Q: How can a small protein grip a site where greasy helical side chains lie beside acidic residues and exposed backbone? Polar groups that give up water need new partners, while nonpolar ones need a close fit. The target is a bacterial polymerase beta nucleotidyltransferase domain-containing protein, and the design is a 63-residue minibinder.

Target sequence: MIKTYAVPAIINEKVRKYFEAILPSSEIITVYIFGSQVRGSIQNASDIDIAILFDEPAYKNDPIGTSAPAYLAATRVGLATALETDVTILNTASLEIAYEVITSGICLVNTDEEKKITYEITLRGMYYDFKPFLEEIRSECIASL

Starting binder: MEFAIKLFGKNYGQMLSSILIQAYRDNGGKPILSDEQKKKFIEVFKKDFDEYIKEVEELEKKQ

Backbone model:
């Protein structure tokens, strides 16, 4: 069990506010926060790590049009909190980052529970299938130094 | 104002990077955007920046 601390209420409030405001015309499935703000890696100027899952056909068909509203929302979150934001698009993220998001992140916006559950189950399965391979390559790279 | 501009530039640079990764995957390992995609990104960038800067200017006027 990964231990997390309470994310400042202002960050949660602003992420919900700005992402919920765009939901009527967006293709967003989920919005998570993760990383240093959630894990308790405490520094005064820590970035807000935001991960977004879009409807896959919509993102593949028009990645610019589909993702731009979410980047603008993340920008507005940063403006409102005086913190930098860092956006991860789960549709194209590395398996390792996506696994961190779904296992230790906090889901603040969820527009389709069935799609969310399907995504997370699928991602966990892929991660466990590839984990031994990733660890073998990492060990070989370290040994080659 | 400097923070607001830096924040927008950082996030929209990340958007471009994500789009290039998708193109890399779609084009057999080449991060090539079509002329249409380039025009769309520039159009979206300009539209969103104009909207965002108006918001920043309104907030600074209340100070």
């Amino acid at each position: 069990m990964i231990k997390t601390y309470a994310v400042p209420a202002i960050i949660n409030e602003k992420v919900r506010k700005y992402f919920e405001a765009i939901l009527p015309s967006s293709e967003i499935i989920t919005v998570y926060i993760f990383g240093s703000q959630v894990r308790g890696s405490i520094q005064n100027a820590s970035d807000i790590d935001i991960a977004i899952l879009f409807d896959e056909p919509a993102y593949k068909n028009d990645p610019i049009g589909t993702s731009a509203p979410a980047y603008l929302a993340a920008t507005r979150v940063g403006l409102a909190t005086a913190l930098e934001t860092d956006v991860t698009i789960l549709n194209t993220a590395s398996l390792e980052i996506a696994y961190e998001v779904i296992t230790s992140g906090i889901c603040l916006v969820n527009t389709d529970e069935e799609k969310k559950i399907t995504y997370e189950i699928t991602l966990r399965g892929m991660y466990y299938d590839f984990k031994p391979f990733l660890e073998e390559i990492r060990s070989e790279c370290i040994a080659s130094l | 104002m400097e923070f607001a501009i830096k924040l927008f530039g950082k996030n929209y640079g990340q958007m471009l990077s994500s789009i290039l990764i998708q193109a890399y995957r779609d084009n057999g390992g080449k991060p090539i955007l079509s002329d249409e995609q380039k025009k769309k990104f520039i159009e979206v960038f300009k539209k969103d920046f104009d909207e965002y800067i108006k918001e920043v200017e309104e907030l600074e006027k209340k100070q």

A: Every structure and effect here is predicted, with no input from binding measurements. The binder meets the site with two helices. Each trial mutates the parent sequence, meaning the best binder so far. Mutated residues belong to the binder, and the partners they touch belong to the target.

Q: Lys6, on the first helix, forms a salt bridge with target Glu84. Is the Lys6Asn variant predicted to bind better than the parent sequence?

A: Probably not; they'd be about even, so Lys6 stays. Asparagine finds no lasting partner, which suggests that this bridge contributes little.

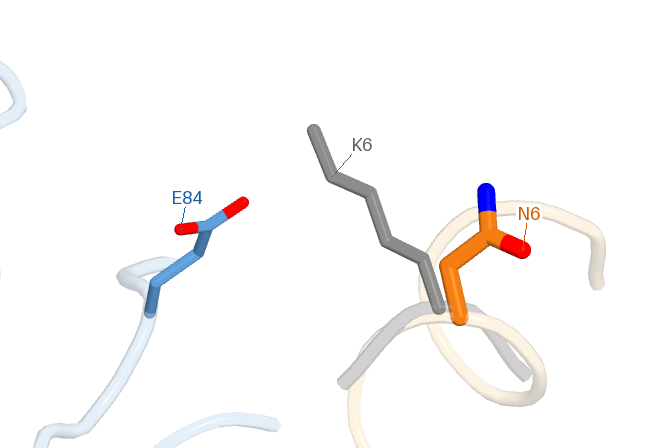
Lys6Asn beside target Glu84, with the old side chain gray, the new one orange and target residues blue. Here and below, any dashes link polar atoms that lie close in one sampled model; the text counts only contacts that most of the models share.

Q: Met15 rests on target Ala68 and Tyr71, while on the second helix Asp48 touches Leu72 and Glu55 pairs with Arg76. How does Met15Gly/Asp48Val/Glu55Tyr affect computed affinity?

A: Predicted affinity falls sharply, and no reliable bound arrangement emerges. Lost packing, a lost charge pair and glycine's tendency to loosen helices could all contribute.

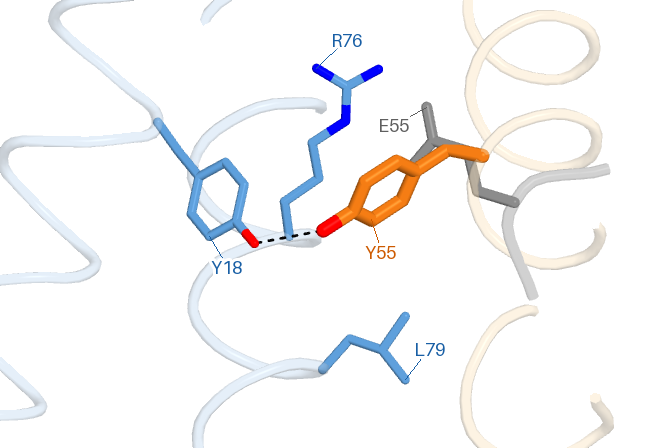
Glu55Tyr with target Tyr18, Arg76 and Leu79.

Q: Ser18 hydrogen-bonds to target Tyr71, Arg25 to the Thr92 backbone, and Asp26 grazes Lys60. How does Ser18Phe/Arg25Glu/Asp26Asn compare with the parent sequence?

A: It probably does far worse. Its placement is uncertain, so crowding by phenylalanine and the charge reversal at position 25 are only possible causes.

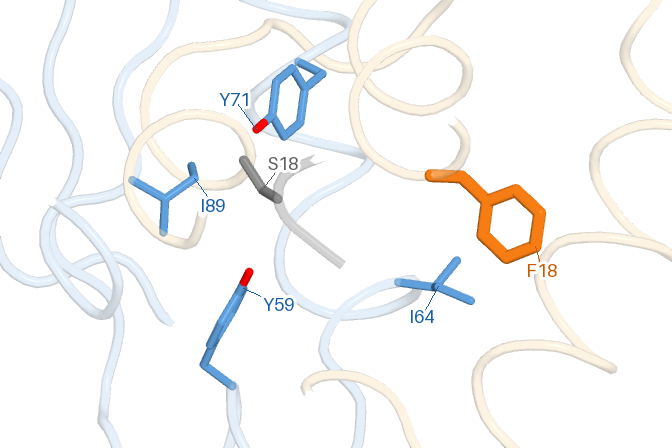
Ser18Phe overlaid on the earlier pose, with target Tyr59, Tyr71 and Ile89.

Q: Asn11, on the first helix, hydrogen-bonds to target Thr75 and Thr85. Does Asn11Ile leave modelled binding unchanged?

A: No, predicted binding goes up, and this becomes the parent sequence. Isoleucine nestles against both threonines and Tyr71, while binder Lys10 gains a salt bridge to Asp86 and binder Tyr12 a hydrogen bond to the Leu72 backbone. Threonine carries a methyl group as well as a hydroxyl, so this patch may reward nonpolar burial more than hydrogen bonding.

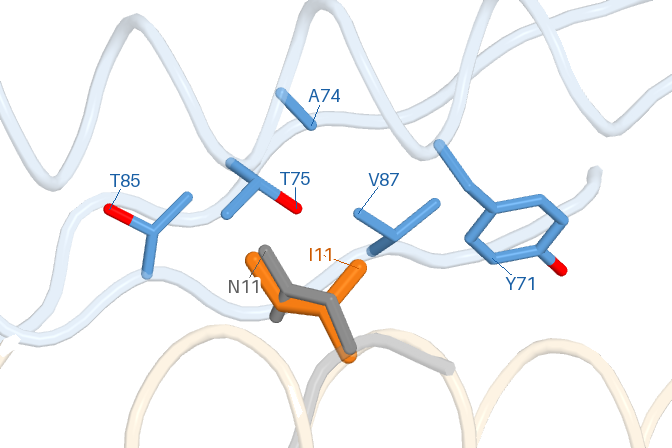
Asn11Ile among target Tyr71, Thr75 and Thr85.

Q: Phe3 lies against target Ala82 and Leu83. Gln14 hydrogen-bonds to Asp86 and the Val87 backbone, and Ser18 now to Tyr59 and Thr92. Verdict on Phe3Met/Gln14Arg/Ser18Asn?

A: Strongly detrimental, as modelled. Met3 has no stable contact, Arg14 pairs with Asp86 but loses the backbone bond, and Asn18 bonds to Tyr71 instead. A new salt bridge apparently cannot repay the combined losses.

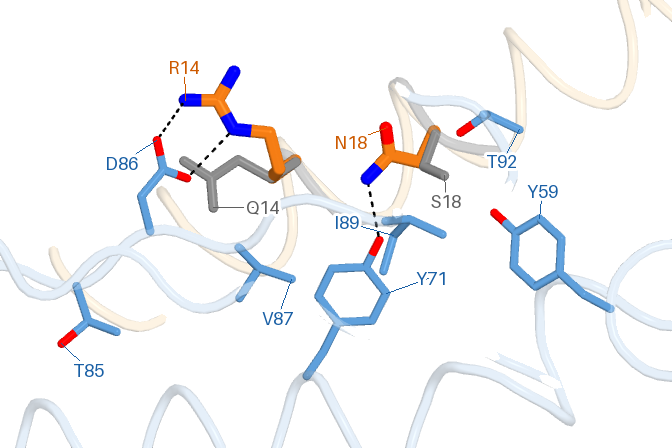
Ser18Asn and Gln14Arg with target Tyr71, Asp86 and Val87.

Q: Leu7 touches target Thr75, Gly78 and Thr85; Tyr12 meets Tyr71 and Leu72; Leu59 rests on Leu79. Would Leu7Val/Tyr12Phe/Leu59Gln beat the parent sequence?

A: Probably not; it would fall far short. Val7 no longer reaches Thr85, Phe12 lacks the hydroxyl that bonds to the Leu72 backbone, and Gln59 only brushes Leu79. Any of these losses might matter.

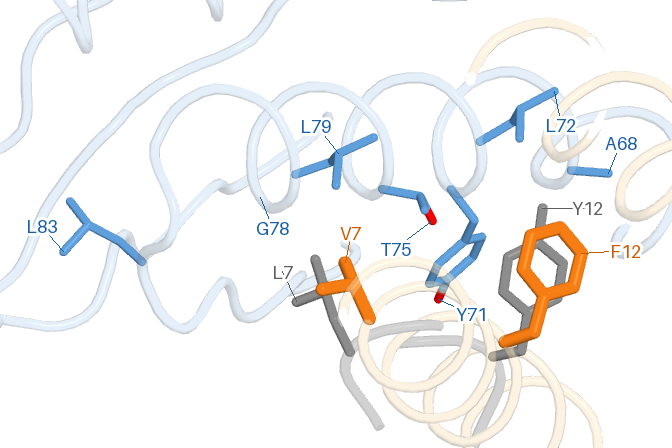
Leu7Val and Tyr12Phe with target Tyr71, Leu72, Thr75 and Gly78.

Q: Phe8 leans on target Thr75. What does Phe8Leu do to predicted affinity?

A: Computed affinity decreases. Leucine still touches Thr75, but binder Tyr12 loses its hold on Leu72, so the ring may help position a neighbor.

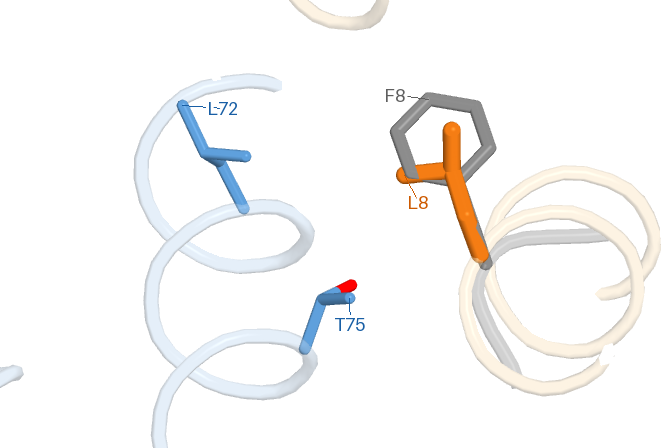
Phe8Leu near target Leu72 and Thr75.

Q: Lys10 pairs with target Glu84 and Asp86, Ile11 sits against Tyr71 and the threonines, and Gln22 touches Tyr59, Lys60 and Pro63. How does Lys10Met/Ile11Arg/Gln22Arg compare?

A: It probably underperforms by a wide margin. Arg11 bonds to the Thr85 backbone and Arg22 pairs with Glu56, but Met10 forfeits the lysine's salt bridges. Partly burying a charge at position 11 may also be costly.

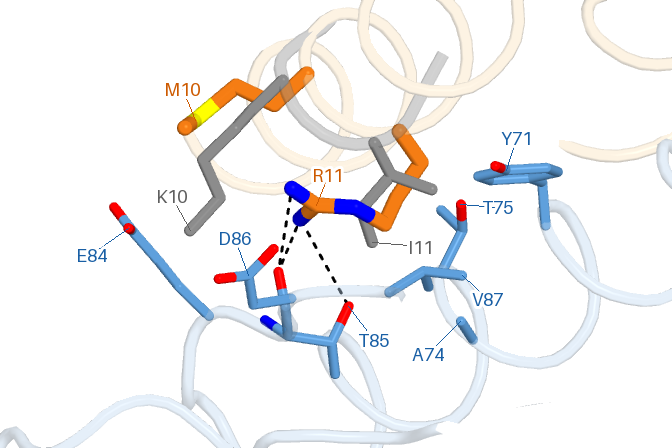
Ile11Arg and Lys10Met with target Tyr71, Glu84, Thr85 and Asp86.

Q: Ile21 touches target Thr92. On the second helix, Lys40 pairs with Asp62 and touches Ile64, and Val56 meets Leu79. Does Ile21Val/Lys40Gln/Val56Ala leave predicted binding unchanged?

A: No, binding is expected to rise, and all three mutations carry forward. Gln40 hydrogen-bonds to Asp62 and stays on Ile64, while the smaller Val21 and Ala56 keep their partners. Binder Ile11 adds Ala74 and binder Tyr12 adds Thr75, hinting at closer seating, though no single mutation can take the credit.

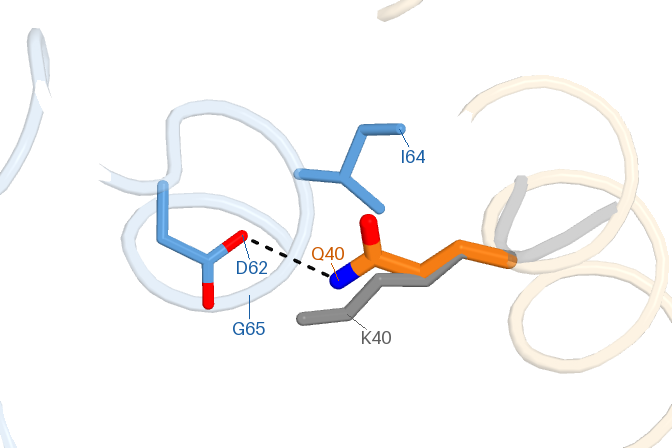
Lys40Gln beside target Asp62 and Ile64.

Q: Tyr24 has no lasting target contact, Tyr52 lies on Thr75 and Leu79, and Leu59 also meets Leu79. Verdict on Tyr24Ala/Tyr52Phe/Leu59His?

A: Beneficial in the prediction, making this the parent sequence. Phe52 and His59 keep the same partners, and Ala24 still has none. The contacts do not explain the gain.

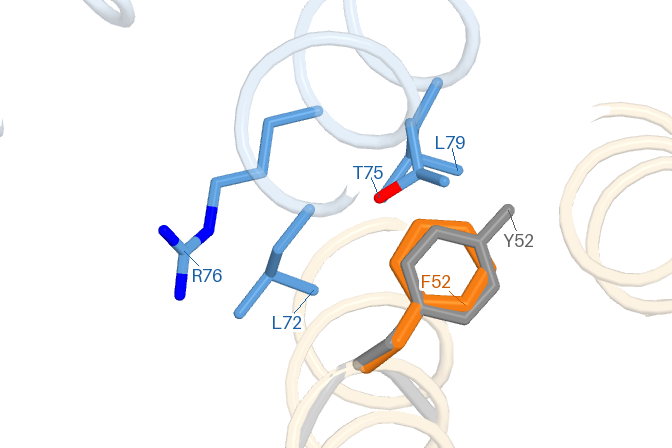
Tyr52Phe with target Thr75 and Leu79.

Q: Val21 touches target Thr92. If Val21Ala were built, would it be expected to bind better?

A: Probably not; the two would be about level, so valine stays. Alanine still reaches Thr92, suggesting that little bulk is needed here.

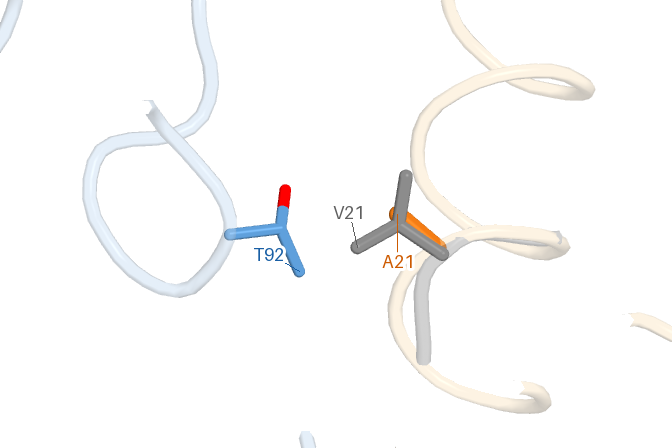
Val21Ala beside target Thr92.

Q: Phe8 now only grazes target Thr75, Gln14 bonds to Asp86 and Val87, and Phe52 covers Thr75 and Leu79. How does Phe8Trp/Gln14Ser/Phe52Met affect modelled affinity?

A: Predicted affinity drops steeply. All three new side chains make only glancing contact. Serine is probably too short for glutamine's hydrogen bonds, and methionine may replace the flat ring poorly.

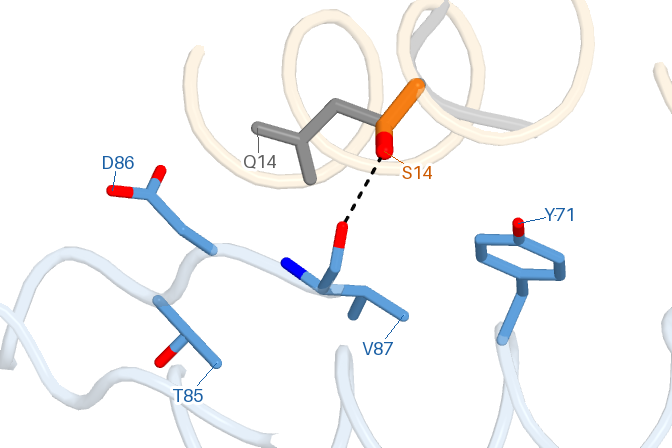
Gln14Ser with target Tyr71, Asp86 and Val87.

Q: Phe3 sits on target Ala82 and Leu83, Phe8 skims Thr75, and Ile19 meets Ile64. How does Phe3Leu/Phe8Tyr/Ile19Met compare with the parent sequence?

A: It probably fares much worse. Tyr8 and Met19 keep similar contacts, but Leu3 loses hold of the target loop. That loss is a plausible cause, although it is not isolated.

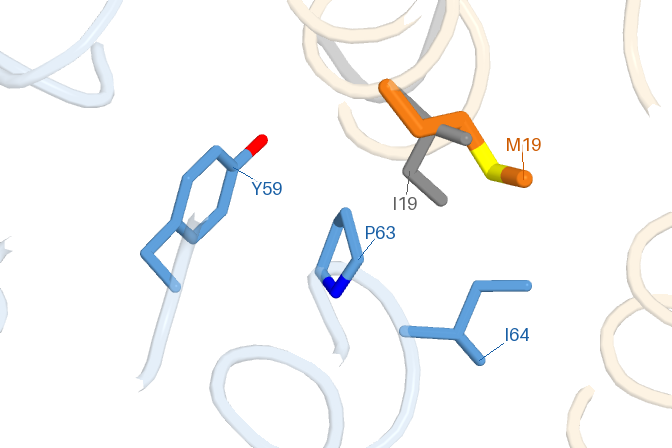
Ile19Met with target Tyr59, Pro63 and Ile64.

Q: Ser18 bonds to target Tyr59 and Thr92 and touches Ile89. Does Ser18Ile leave predicted binding unchanged?

A: No, modelled binding goes down. Isoleucine keeps Ile89 but cannot make those hydrogen bonds, and binder Val21, Gln22 and Arg25 lose contacts too. A small hydroxyl seems to fit this corner better.

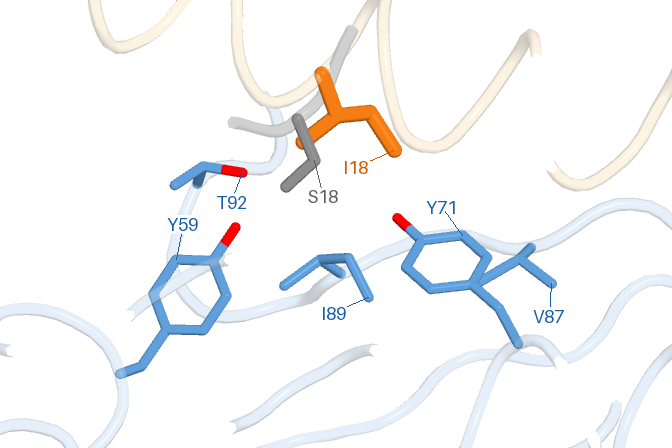
Ser18Ile among target Tyr59, Ile89 and Thr92.

Q: Tyr12 lies against target Tyr71, Leu72 and Thr75 and bonds to the Leu72 backbone. Verdict on Tyr12Val?

A: Predicted to be severely detrimental. Valine retains only Tyr71, presumably because it has neither the ring's reach nor its hydroxyl.

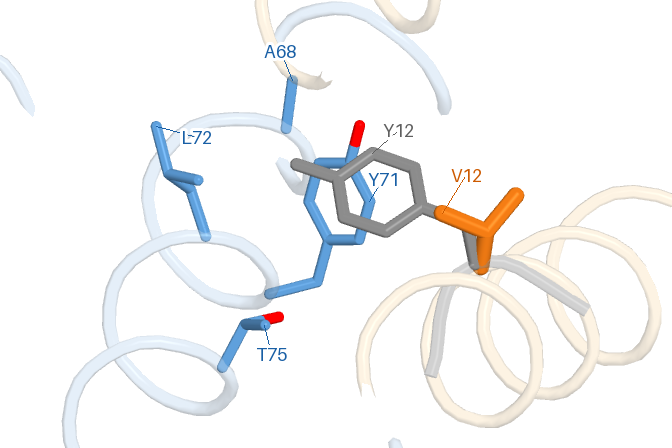
Tyr12Val with target Tyr71, Leu72 and Thr75.

Q: Met15 spans target Ile64, Ala68 and Tyr71. Would Met15Phe beat the parent sequence?

A: Probably not; they'd be roughly even, and methionine stays. The ring covers the same residues, so this patch seems to accept either large nonpolar shape.

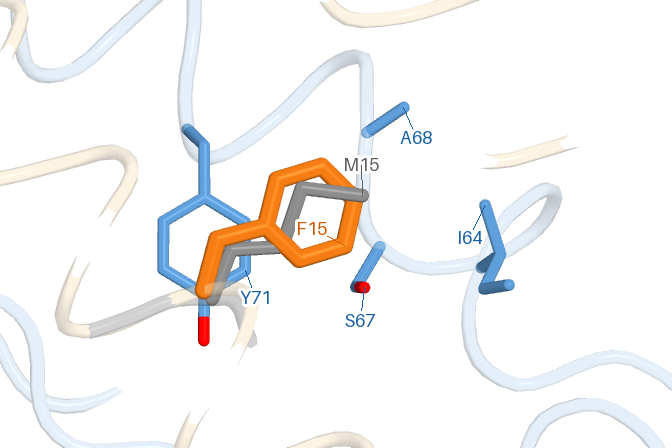
Met15Phe with target Ile64, Ala68 and Tyr71.

Q: At that same patch, what does Met15Thr do to computed affinity?

A: Expected affinity decreases greatly. Threonine touches Tyr71 but loses Ile64 and Ala68. Set beside phenylalanine, it suggests that nonpolar reach is what counts.

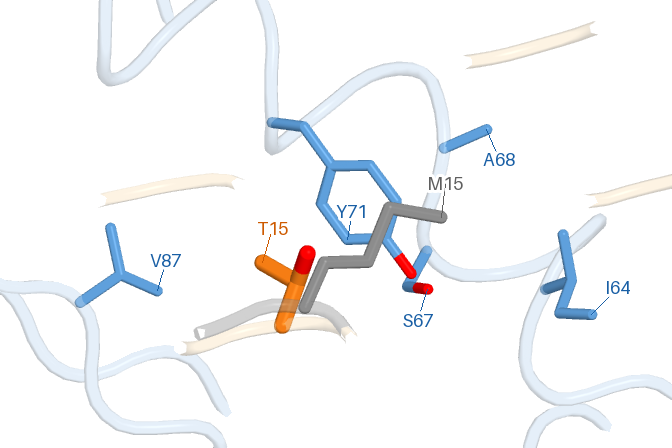
Met15Thr with target Ile64, Ala68 and Tyr71.

Q: Phe3 covers target Ala82 and Leu83; Ile11 meets Tyr71, Ala74 and the threonines; Ser18 bonds to Tyr59 and Thr92. How does Phe3Glu/Ile11Val/Ser18Asp compare?

A: It probably trails far behind, with no trustworthy bound structure. The new carboxylates may be costly to strip of water, and valine may underfill its patch.

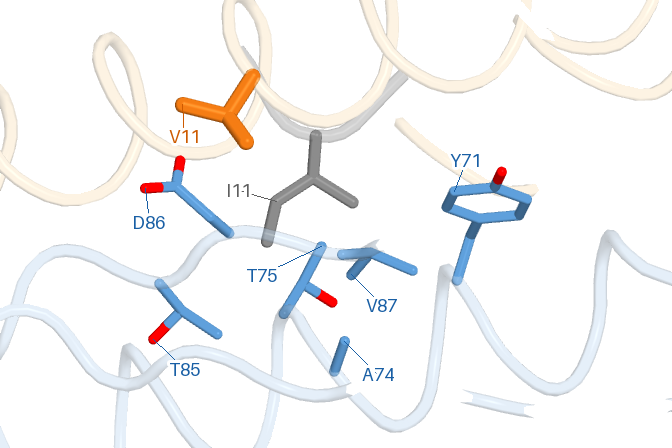
Ile11Val overlaid on the earlier pose, with target Tyr71, Ala74, Thr75 and Thr85.

Q: Tyr12 holds the target helix around Leu72, Phe41 brushes Ile64, and Glu55 pairs with Arg76. Does Tyr12Gly/Phe41His/Glu55Lys leave computed binding unchanged?

A: No, predicted binding falls heavily, and the binder cannot be placed with confidence. Removing the tyrosine ring and putting a positive charge near Arg76 are both plausible causes.

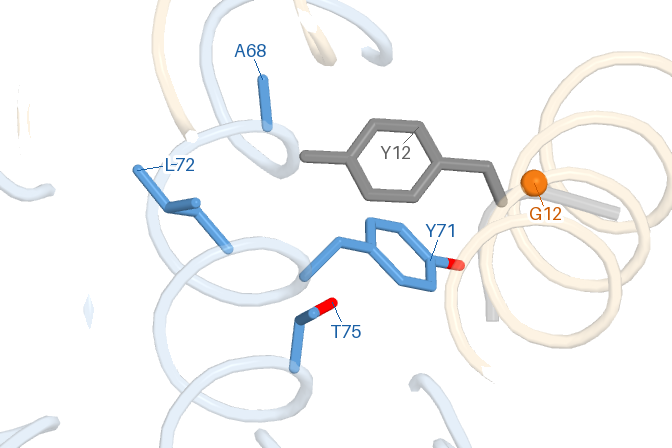
Tyr12Gly with target Tyr71, Leu72 and Thr75.

Q: Which design comes out best overall?

A: The one carrying Asn11Ile/Ile21Val/Tyr24Ala/Lys40Gln/Tyr52Phe/Val56Ala/Leu59His. It is predicted to be far better than the start, with a confidently modelled interface.

Final binder: MEFAIKLFGKIYGQMLSSILVQAARDNGGKPILSDEQKKQFIEVFKKDFDEFIKEAEEHEKKQ

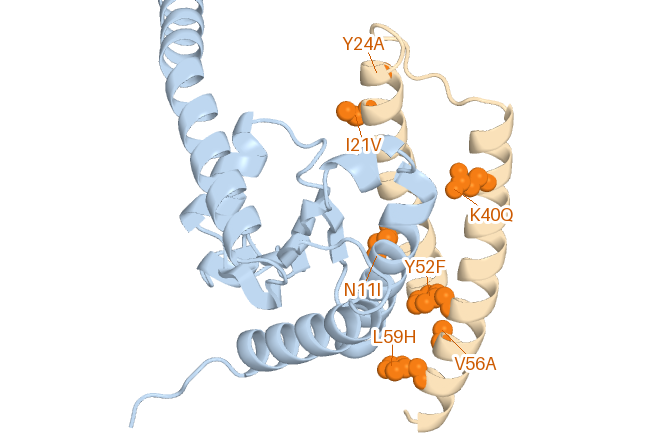
The whole final complex, with the target pale blue, the binder pale orange and side chains that differ from the start as orange spheres.

Q: What does this target want from a binder?

A: The predictions favor a largely nonpolar center against the target helix around Tyr71 and Thr75: isoleucine at binder position 11, tyrosine at 12, and methionine or phenylalanine at 15, supported by Phe8. Beside it, they favor a small hydrogen-bonding serine at 18.

Evidence from combined mutations is less direct, but supports keeping binder Phe3 and Leu7 for packing, Lys10 facing the target's acidic residues, and Gln14 reaching its strand backbone. On the second helix, it supports Phe52 against target Leu79 and Glu55 opposite Arg76. Binder positions 6 and 21 appear more forgiving.

The predictions disfavor small side chains at 12 or 15 and nonpolar bulk at 18. More tentatively, they warn against adding charge at 3, 11 or 18 and trading backbone hydrogen bonds for a salt bridge.